Mutations in a minibinder against GDP-mannose pyrophosphatase

The starting design is a 66-residue minibinder that lays its second and third helices across a patch of GDP-mannose pyrophosphatase made mostly of strands. Every structure and binding outcome here is computed, not measured.

Target: MDTIRHPGAAAIVPLLEDRHVVMIRQYRHAIGEFLLEIPAGTLDKGETALECARRELVEEVGYEASKFRKIGEIVPVPGYSNERIHIFLATGLKLSRQDLNQDEVLEIELLPLSTALDMVRQREIYDAKTIAGLFLASKVLNVKG

Starting design: DAEARRQLVELDALARAKTRAQGFTEAEVDRVVRQVHRLLDNLAGEGRSEQELVRVFASWIREVFN

Predicted structure:
């Protein structure tokens, strides 16, 4: 069976100083429901994962970040695709206005990181890259504990 | 607490003014401030004091308009 080639993606856990995570609520047609997700997007040709993360964060949630740290990488669907998702923790958030050429407005939700992790356990968050990103961020923030 | 509620009103006005100063439309200003209102509502529902809500709102303003 052939697999689908994919240019790769970057996903971002955007974290405010009080450990509130910036998330989006996005409709997924394949599932027929809104999912609570971390921002993410596909790499453009010639773009590094970090460049993609920086661009996608502003485009999807209207925040820019002064610091990005790569915290992990996942292969979400190895049975179908060679896609890799590079996961970053972003801090030092500032509002940034960018004219997005999208026809829809994403709903942005600010949540304590602890609340988001509880939602994963209660099966209220079930997007794969989001689960991975939230737990990887939690581990990095608690690496000394 | 009447002082904390007064402070929240003042922080709301400040957040709106700062967002507007960055060139956001009135609809975008409402959307930006609604993010923090929802966060504060959730924290209040978890039993956080009004003084903590003031601190959270002020911290958000300080960070994102730096």
């Amino acid at each position: 069976m052939d697999t689908i080639r994919h240019p790769g993606a970057a996903a971002i856990v955007p974290l405010l100083e009080d450990r509130h995570v910036v998330m989006i609520r996005q409709y997924r047609h394949a599932i027929g429901e809104f999912l609570l997700e971390i921002p993410a997007g596909t790499l453009d040709k010639g773009e590094t994962a970090l460049e993609c993360a920086r661009r996608e964060l502003v485009e999807e949630v209207g925040y820019e970040a002064s610091k990005f740290r790569k915290i992990g990488e996942i292969v979400p669907v190895p049975g179908y695709s060679n896609e890799r998702i590079h996961i970053f923790l972003a801090t030092g958030l500032k509002l940034s206005r960018q004219d997005l050429n999208q026809d829809e407005v994403l709903e942005i939700e600010l949540l304590p990181l602890s609340t988001a992790l509880d939602m994963v356990r209660q099966r209220e968050i079930y997007d794969a890259k989001t689960i991975a990103g939230l737990f990887l961020a939690s581990k990095v923030l608690n690496v000394k504990g | 607490d009447a002082e904390a509620r007064r402070q929240l009103v003042e922080l709301d006005a400040l957040a709106r003014a700062k967002t507007r100063a960055q060139g956001f439309t009135e609809a975008e200003v409402d959307r930006v401030v609604r993010q923090v209102h929802r966060l504060l509502d959730n924290l209040a529902g978890e039993g956080r004091s009004e003084q903590e809500l003031v601190r959270v709102f002020a911290s958000w303003i300080r960070e994102v308009f730096n």

Binder V32, L39, W60, V64 and F65 cover a largely nonpolar surface that includes target L16, Y63, L95 and L110, and V64 pairs its backbone with that of L95. Around this core, binder R55 and S59 engage target D18, E46 hydrogen-bonds to target T115, and E63 lies near the like-charged target E17. Each trial mutates the best binder so far, called the template.

Trial 1 changes T to A at position 19, Q to R at 22 and T to S at 25. T19 and Q22 graze target L95, Q22 also reaches target R97, and T25 has no lasting contact. These mutations are expected to lower affinity. A19 loses touch and R22 only brushes R97, so lost cover on L95 or charge repulsion may be responsible.

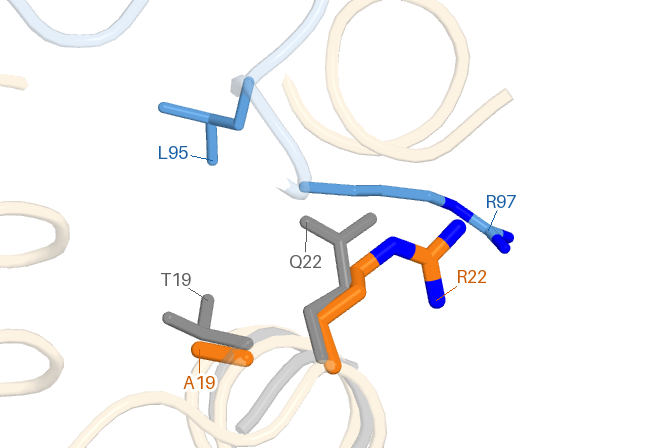
Q to R at 22 and T to A at 19 near target L95 and R97, with old side chains gray, new ones orange and target residues blue. Throughout, dashed lines are the polar contacts of just the one model drawn; some don't hold up in repeat predictions, and the text doesn't count them.

Trial 2 changes G to N at position 23, S to A at 59 and F to A at 65. G23 has a backbone hydrogen bond to target R97, S59 bonds to target D18, and F65 rests on target L95. The set makes predicted binding much weaker. N23 keeps its bond, but both alanines only skim their partners and E46 releases target T115. Losing the hydroxyl and the ring is a plausible cause.

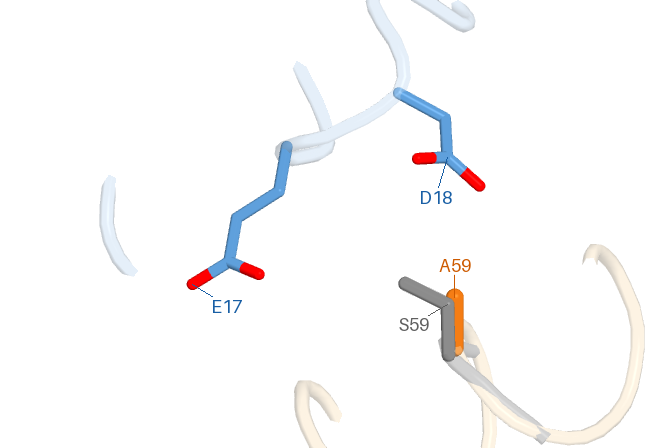
S to A at 59, beside target E17 and D18.

Trial 3 changes E to Q at position 28, E to L at 63 and F to L at 65. E28 has no stable partner, E63 lies against target L16 and E17 and bonds to the target backbone, and F65 covers target L95. With these in the template, modelled binding is greatly weakened. No reliable pose emerges, so lost hydrogen bonds and aromatic packing are only candidate explanations.

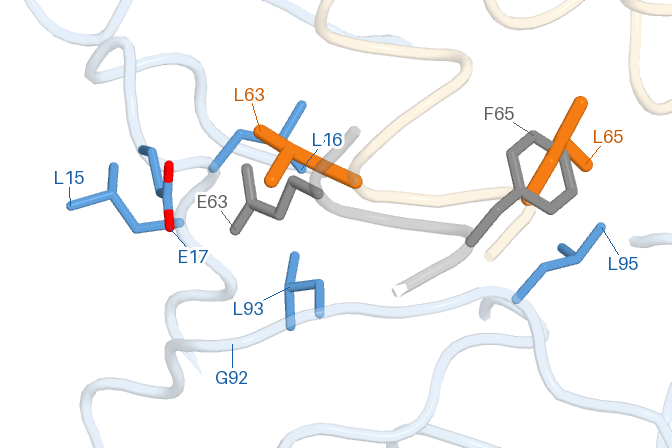
E to L at 63 and F to L at 65, with target L16, E17, L93 and L95.

Trial 4 changes E to N at position 28, N to S at 42 and L to T at 43. E28 is free of the target, N42 grazes target L111, and L43 grazes target H20 and P112. The variant falls far below the template in the prediction and cannot be placed with confidence. Such light contacts do not explain this, though the new residues may destabilize the second helix.

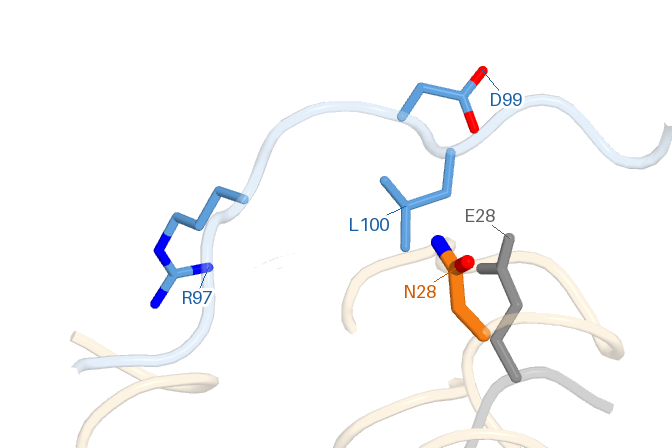
E to N at 28, with target R97, D99 and L100.

Trial 5 changes E to K at position 46 and V to L at 64. E46 bonds to target T115, while V64 sits against target Y63 and K94. Computed binding moves sharply downward, and the pose becomes uncertain. The longer leucine may disturb the backbone pairing with target L95, but the charge reversal could also contribute.

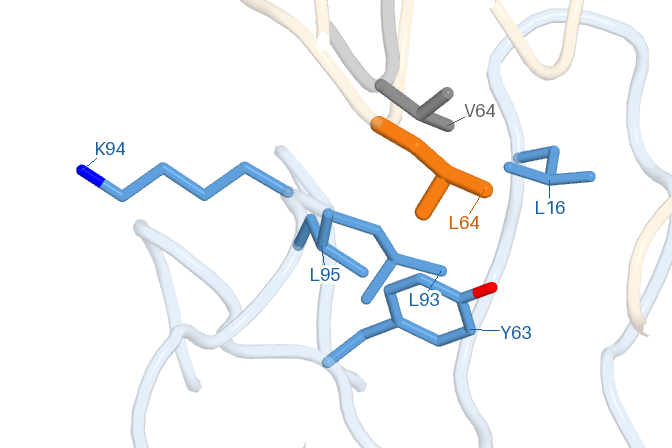
V to L at 64, among target Y63, K94 and L95.

Trial 6 changes F to H at position 24, R to K at 55 and V to Y at 64. F24 leans on target R97, R55 forms a salt bridge with target D18, and V64 adjoins target Y63. Affinity is expected to drop steeply. The model finds no dependable arrangement, perhaps because tyrosine is too large where the two backbones meet.

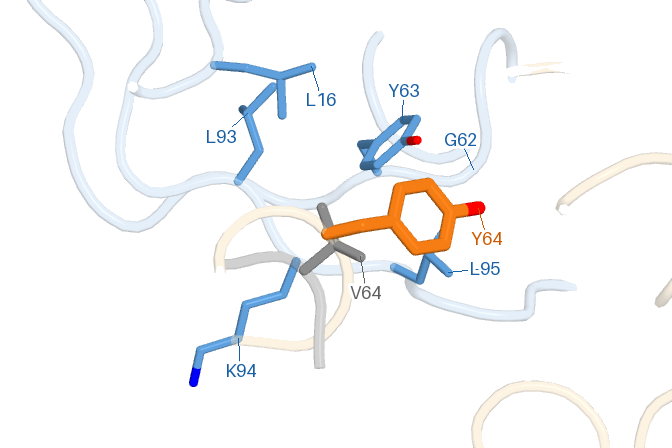
V to Y at 64, laid onto the template's pose near target Y63, K94 and L95.

Trial 7 changes F to L at position 24, which contacts target R97, and E to K at 63, which bonds to the backbone of target E17 and L93. The pair makes predicted binding far weaker, with no settled pose. Lysine might have complemented E17, so either charge is not all that counts at 63 or losing F24 outweighs the benefit.

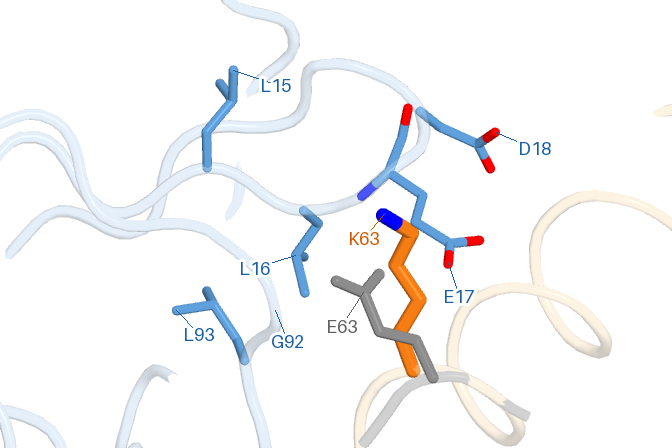
E to K at 63, laid onto the template's pose near target E17 and L93.

Trial 8 changes R to N at position 38, salt-bridged to target E107, and V to F at 56, which touches target H20. With both introduced, modelled binding is essentially unchanged, and the template stays. The bridge disappears, as does the bond from Q35 to target Y63, while F56 spans target D18 and H20 and L39 gains target L111. Added packing may offset the losses, or those polar contacts may matter little.

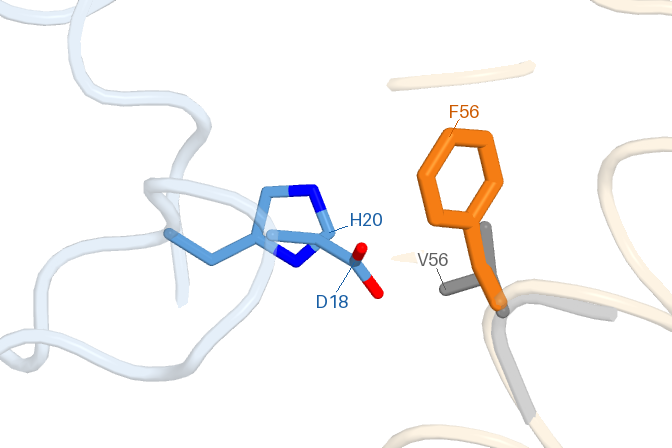
V to F at 56, beside target D18 and H20.

Trial 9 changes R to V at position 31, which has no persistent contact, and V to K at 56, next to target H20. This variant is predicted to underperform the template badly, and its placement is unresolved. Since phenylalanine appears tolerated, position 56 may prefer a nonpolar residue, although valine at 31 could also weaken the helix.

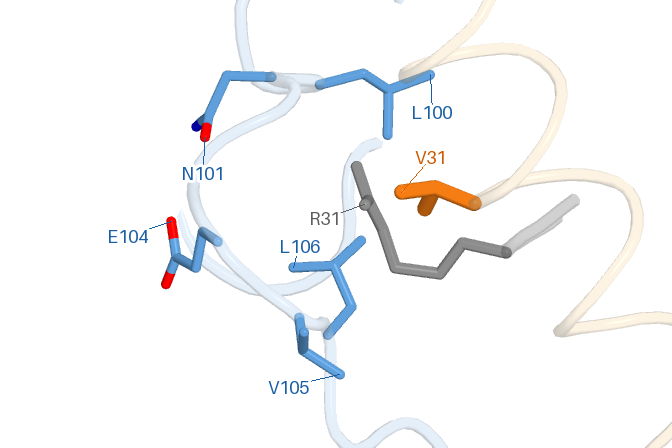
R to V at 31, with target L100, E104 and L106.

Trial 10 changes F to W at position 24, against target R97, and V to F at 64, against target Y63 and K94. Per the model, binding moves far downward and no convincing complex forms. Crowding at 64 is again plausible, though the larger ring at 24 cannot be excluded.

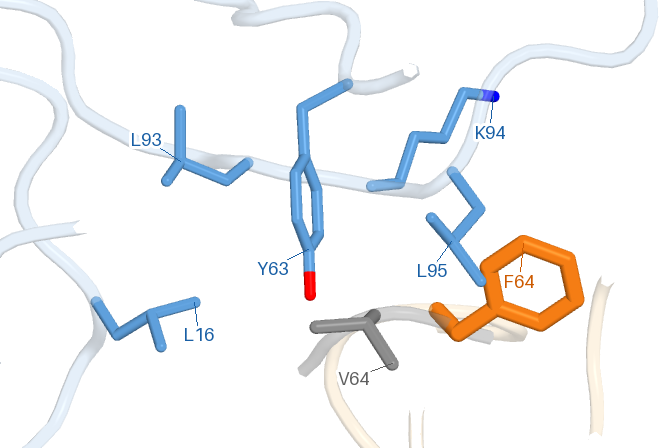
V to F at 64, among target L16, Y63 and L95.

Trial 11 changes Q to M at position 22, N to W at 42 and W to I at 60. Q22 and N42 make only glancing contacts, whereas W60 presses on target L16 and hydrogen-bonds to target Y63. The mutations are expected to lower affinity. W42 covers target L111, P112 and T115, and nearby leucines gain packing, but M22 only brushes target R97 and I60 target H20. The gains probably cannot replace the ring and hydrogen bond of W60.

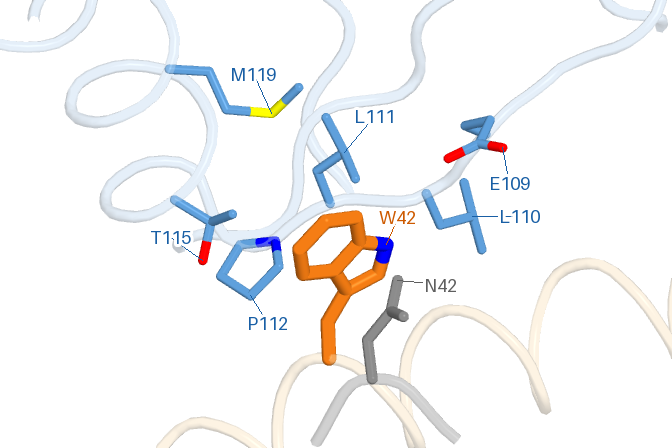
N to W at 42, with target L111, P112 and T115.

Trial 12 changes V to R at position 32, which rests on target L95, and L to I at 39, which meets target H20 and L110. Together they make computed binding much weaker and leave the pose in doubt. Arginine brings charge to a nonpolar contact, and isoleucine branches closer to the backbone, so either could spoil the fit.

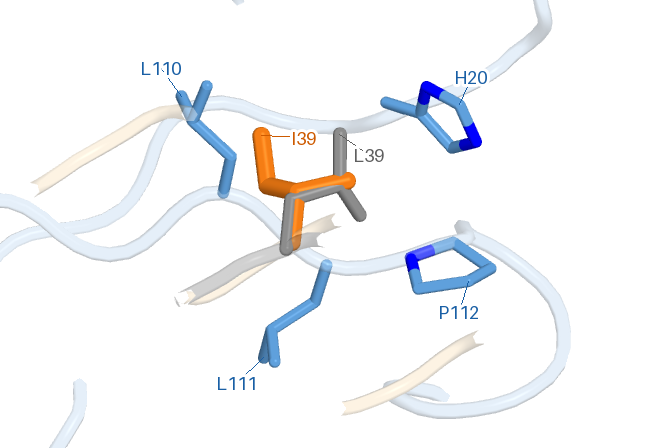
L to I at 39, laid onto the template's pose near target H20 and L110.

Trial 13 changes L to K at position 39, against target H20 and L110, and N to D at 66, which skims target K94. When these enter the template, predicted binding is weakened. K39 retains the packing and adds a salt bridge to target D18, D66 still skims K94, and E46 loses target T115. The bridge may not repay the cost of partly burying a charge.

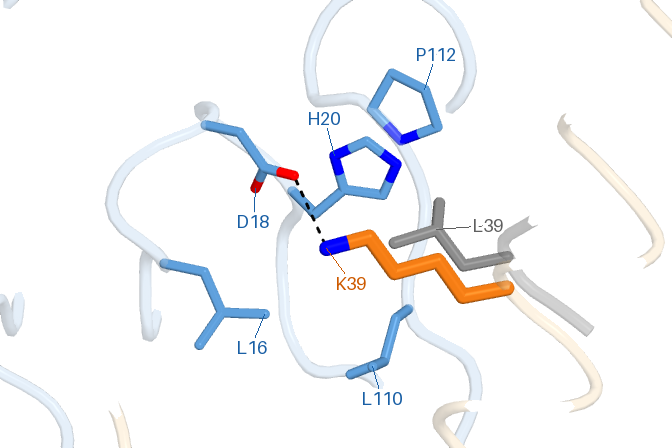
L to K at 39, with target D18, H20 and L110.

Trial 14 changes T to L at position 19, which grazes target L95, and E to S at 63, which bonds to the target backbone beside target E17. The variant outperforms the template in the prediction, and both mutations are carried forward. L19 still only grazes L95, while S63 touches E17 and makes a backbone hydrogen bond to target K94. L43 gains target P112 and Q35 loses its bond to target Y63. A small polar residue plausibly relieves repulsion without the bulk of leucine or lysine, though L19 may also help by stabilizing its helix.

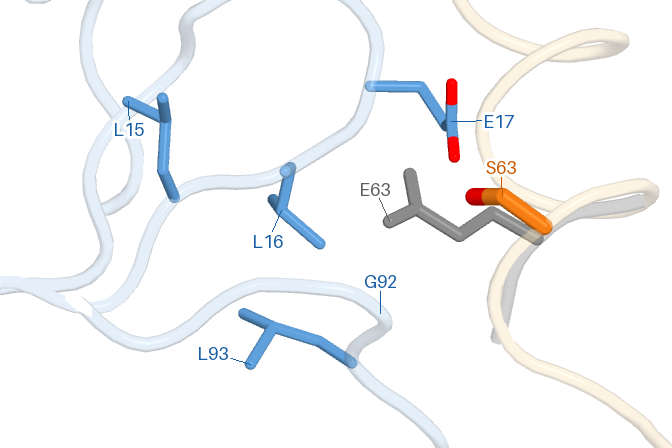
E to S at 63, with target L16, E17 and L93.

Trial 15 changes F to Y at position 65, on target L95, and N to S at 66, lightly touching target K94. Modelled binding moves steeply downward from the new template. S66 keeps its light touch, but Y65 disengages, and S63 and V64 lose their backbone bonds to K94 and L95. The added ring hydroxyl may suit this nonpolar spot poorly and displace the binder's tail.

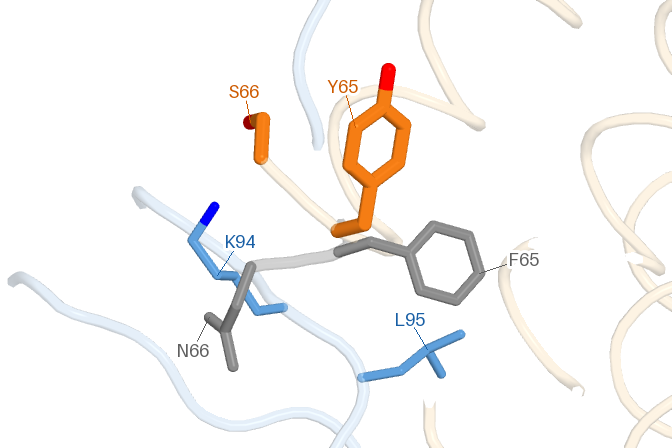
F to Y at 65 and N to S at 66, beside target K94 and L95.

Trial 16 changes Q to M at position 22, V to I at 32 and R to G at 34. Q22 brushes target L95 and R97, V32 rests on L95, and R34 has no regular partner. The set is expected to raise affinity and becomes the template. M22 and I32 both pack against L95, while G34 stays clear. Fuller enclosure of that leucine is the likely gain, but no mutation is isolated, and M22 does not make this contact in trial 11.

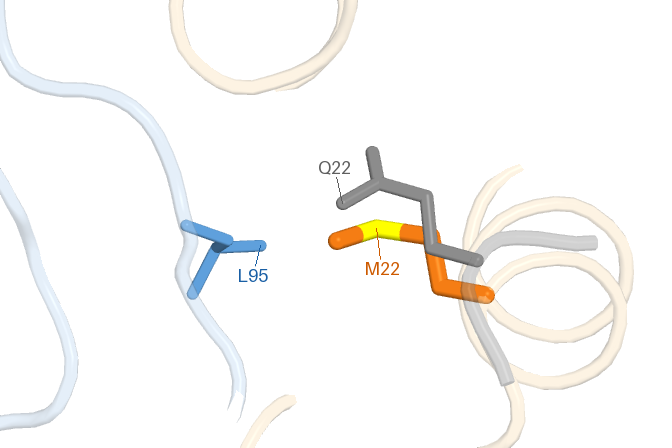
Q to M at 22, beside target L95.

Trial 17 changes E to R at position 46, S to A at 59 and V to T at 64. E46 and S59 bond to target T115 and D18 respectively, and V64 now contacts target Y63 and L95. These mutations make predicted binding far weaker and are dropped. R46 gains a salt bridge to target E124 and T64 keeps valine's contacts, but the hydrogen bonds at 46 and 59 give way to simple packing. Their loss, or a hydroxyl in the nonpolar core, may explain the result.

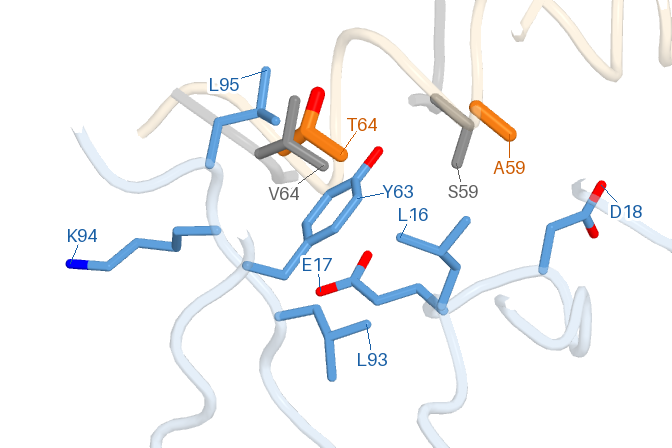
V to T at 64 and S to A at 59, with target D18, Y63 and L95.

The best design comes from trial 16 and is predicted to bind far better than the start. It carries L19, M22, I32, G34 and S63.

Final design: DAEARRQLVELDALARAKLRAMGFTEAEVDRIVGQVHRLLDNLAGEGRSEQELVRVFASWIRSVFN

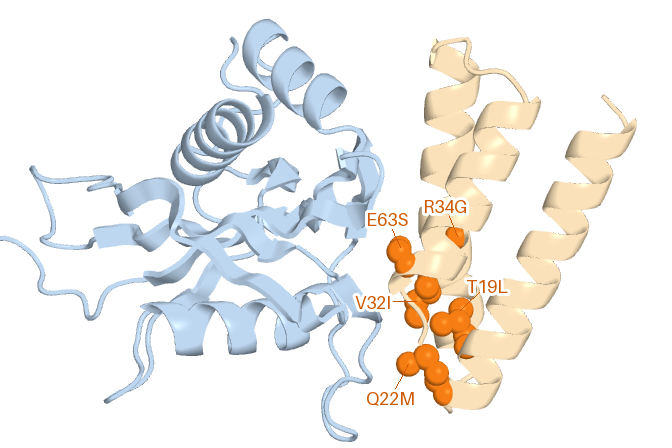
The final complex, with the target pale blue, the binder pale orange and side chains that differ from the start as orange spheres.

The predictions favor a binder that surrounds target L95 with nonpolar side chains, here M22, I32, W60, V64 and F65, with W60 also bonding to target Y63 and V64 pairing backbones with L95. They favor leucine at 39 over target H20 and L110, a nonpolar residue at 56, and phenylalanine at 24 against target R97. At the rim, they favor a small neutral polar residue at 63 beside target E17, and keeping R55 and S59 for target D18 and E46 for target T115.

They disfavor larger or polar replacements for V64, replacing W60 or F65, and positive charge at 32, 39, 46, 56 or 63, even where a new salt bridge forms. Because every trial combines mutations, each preference for a single position remains an inference.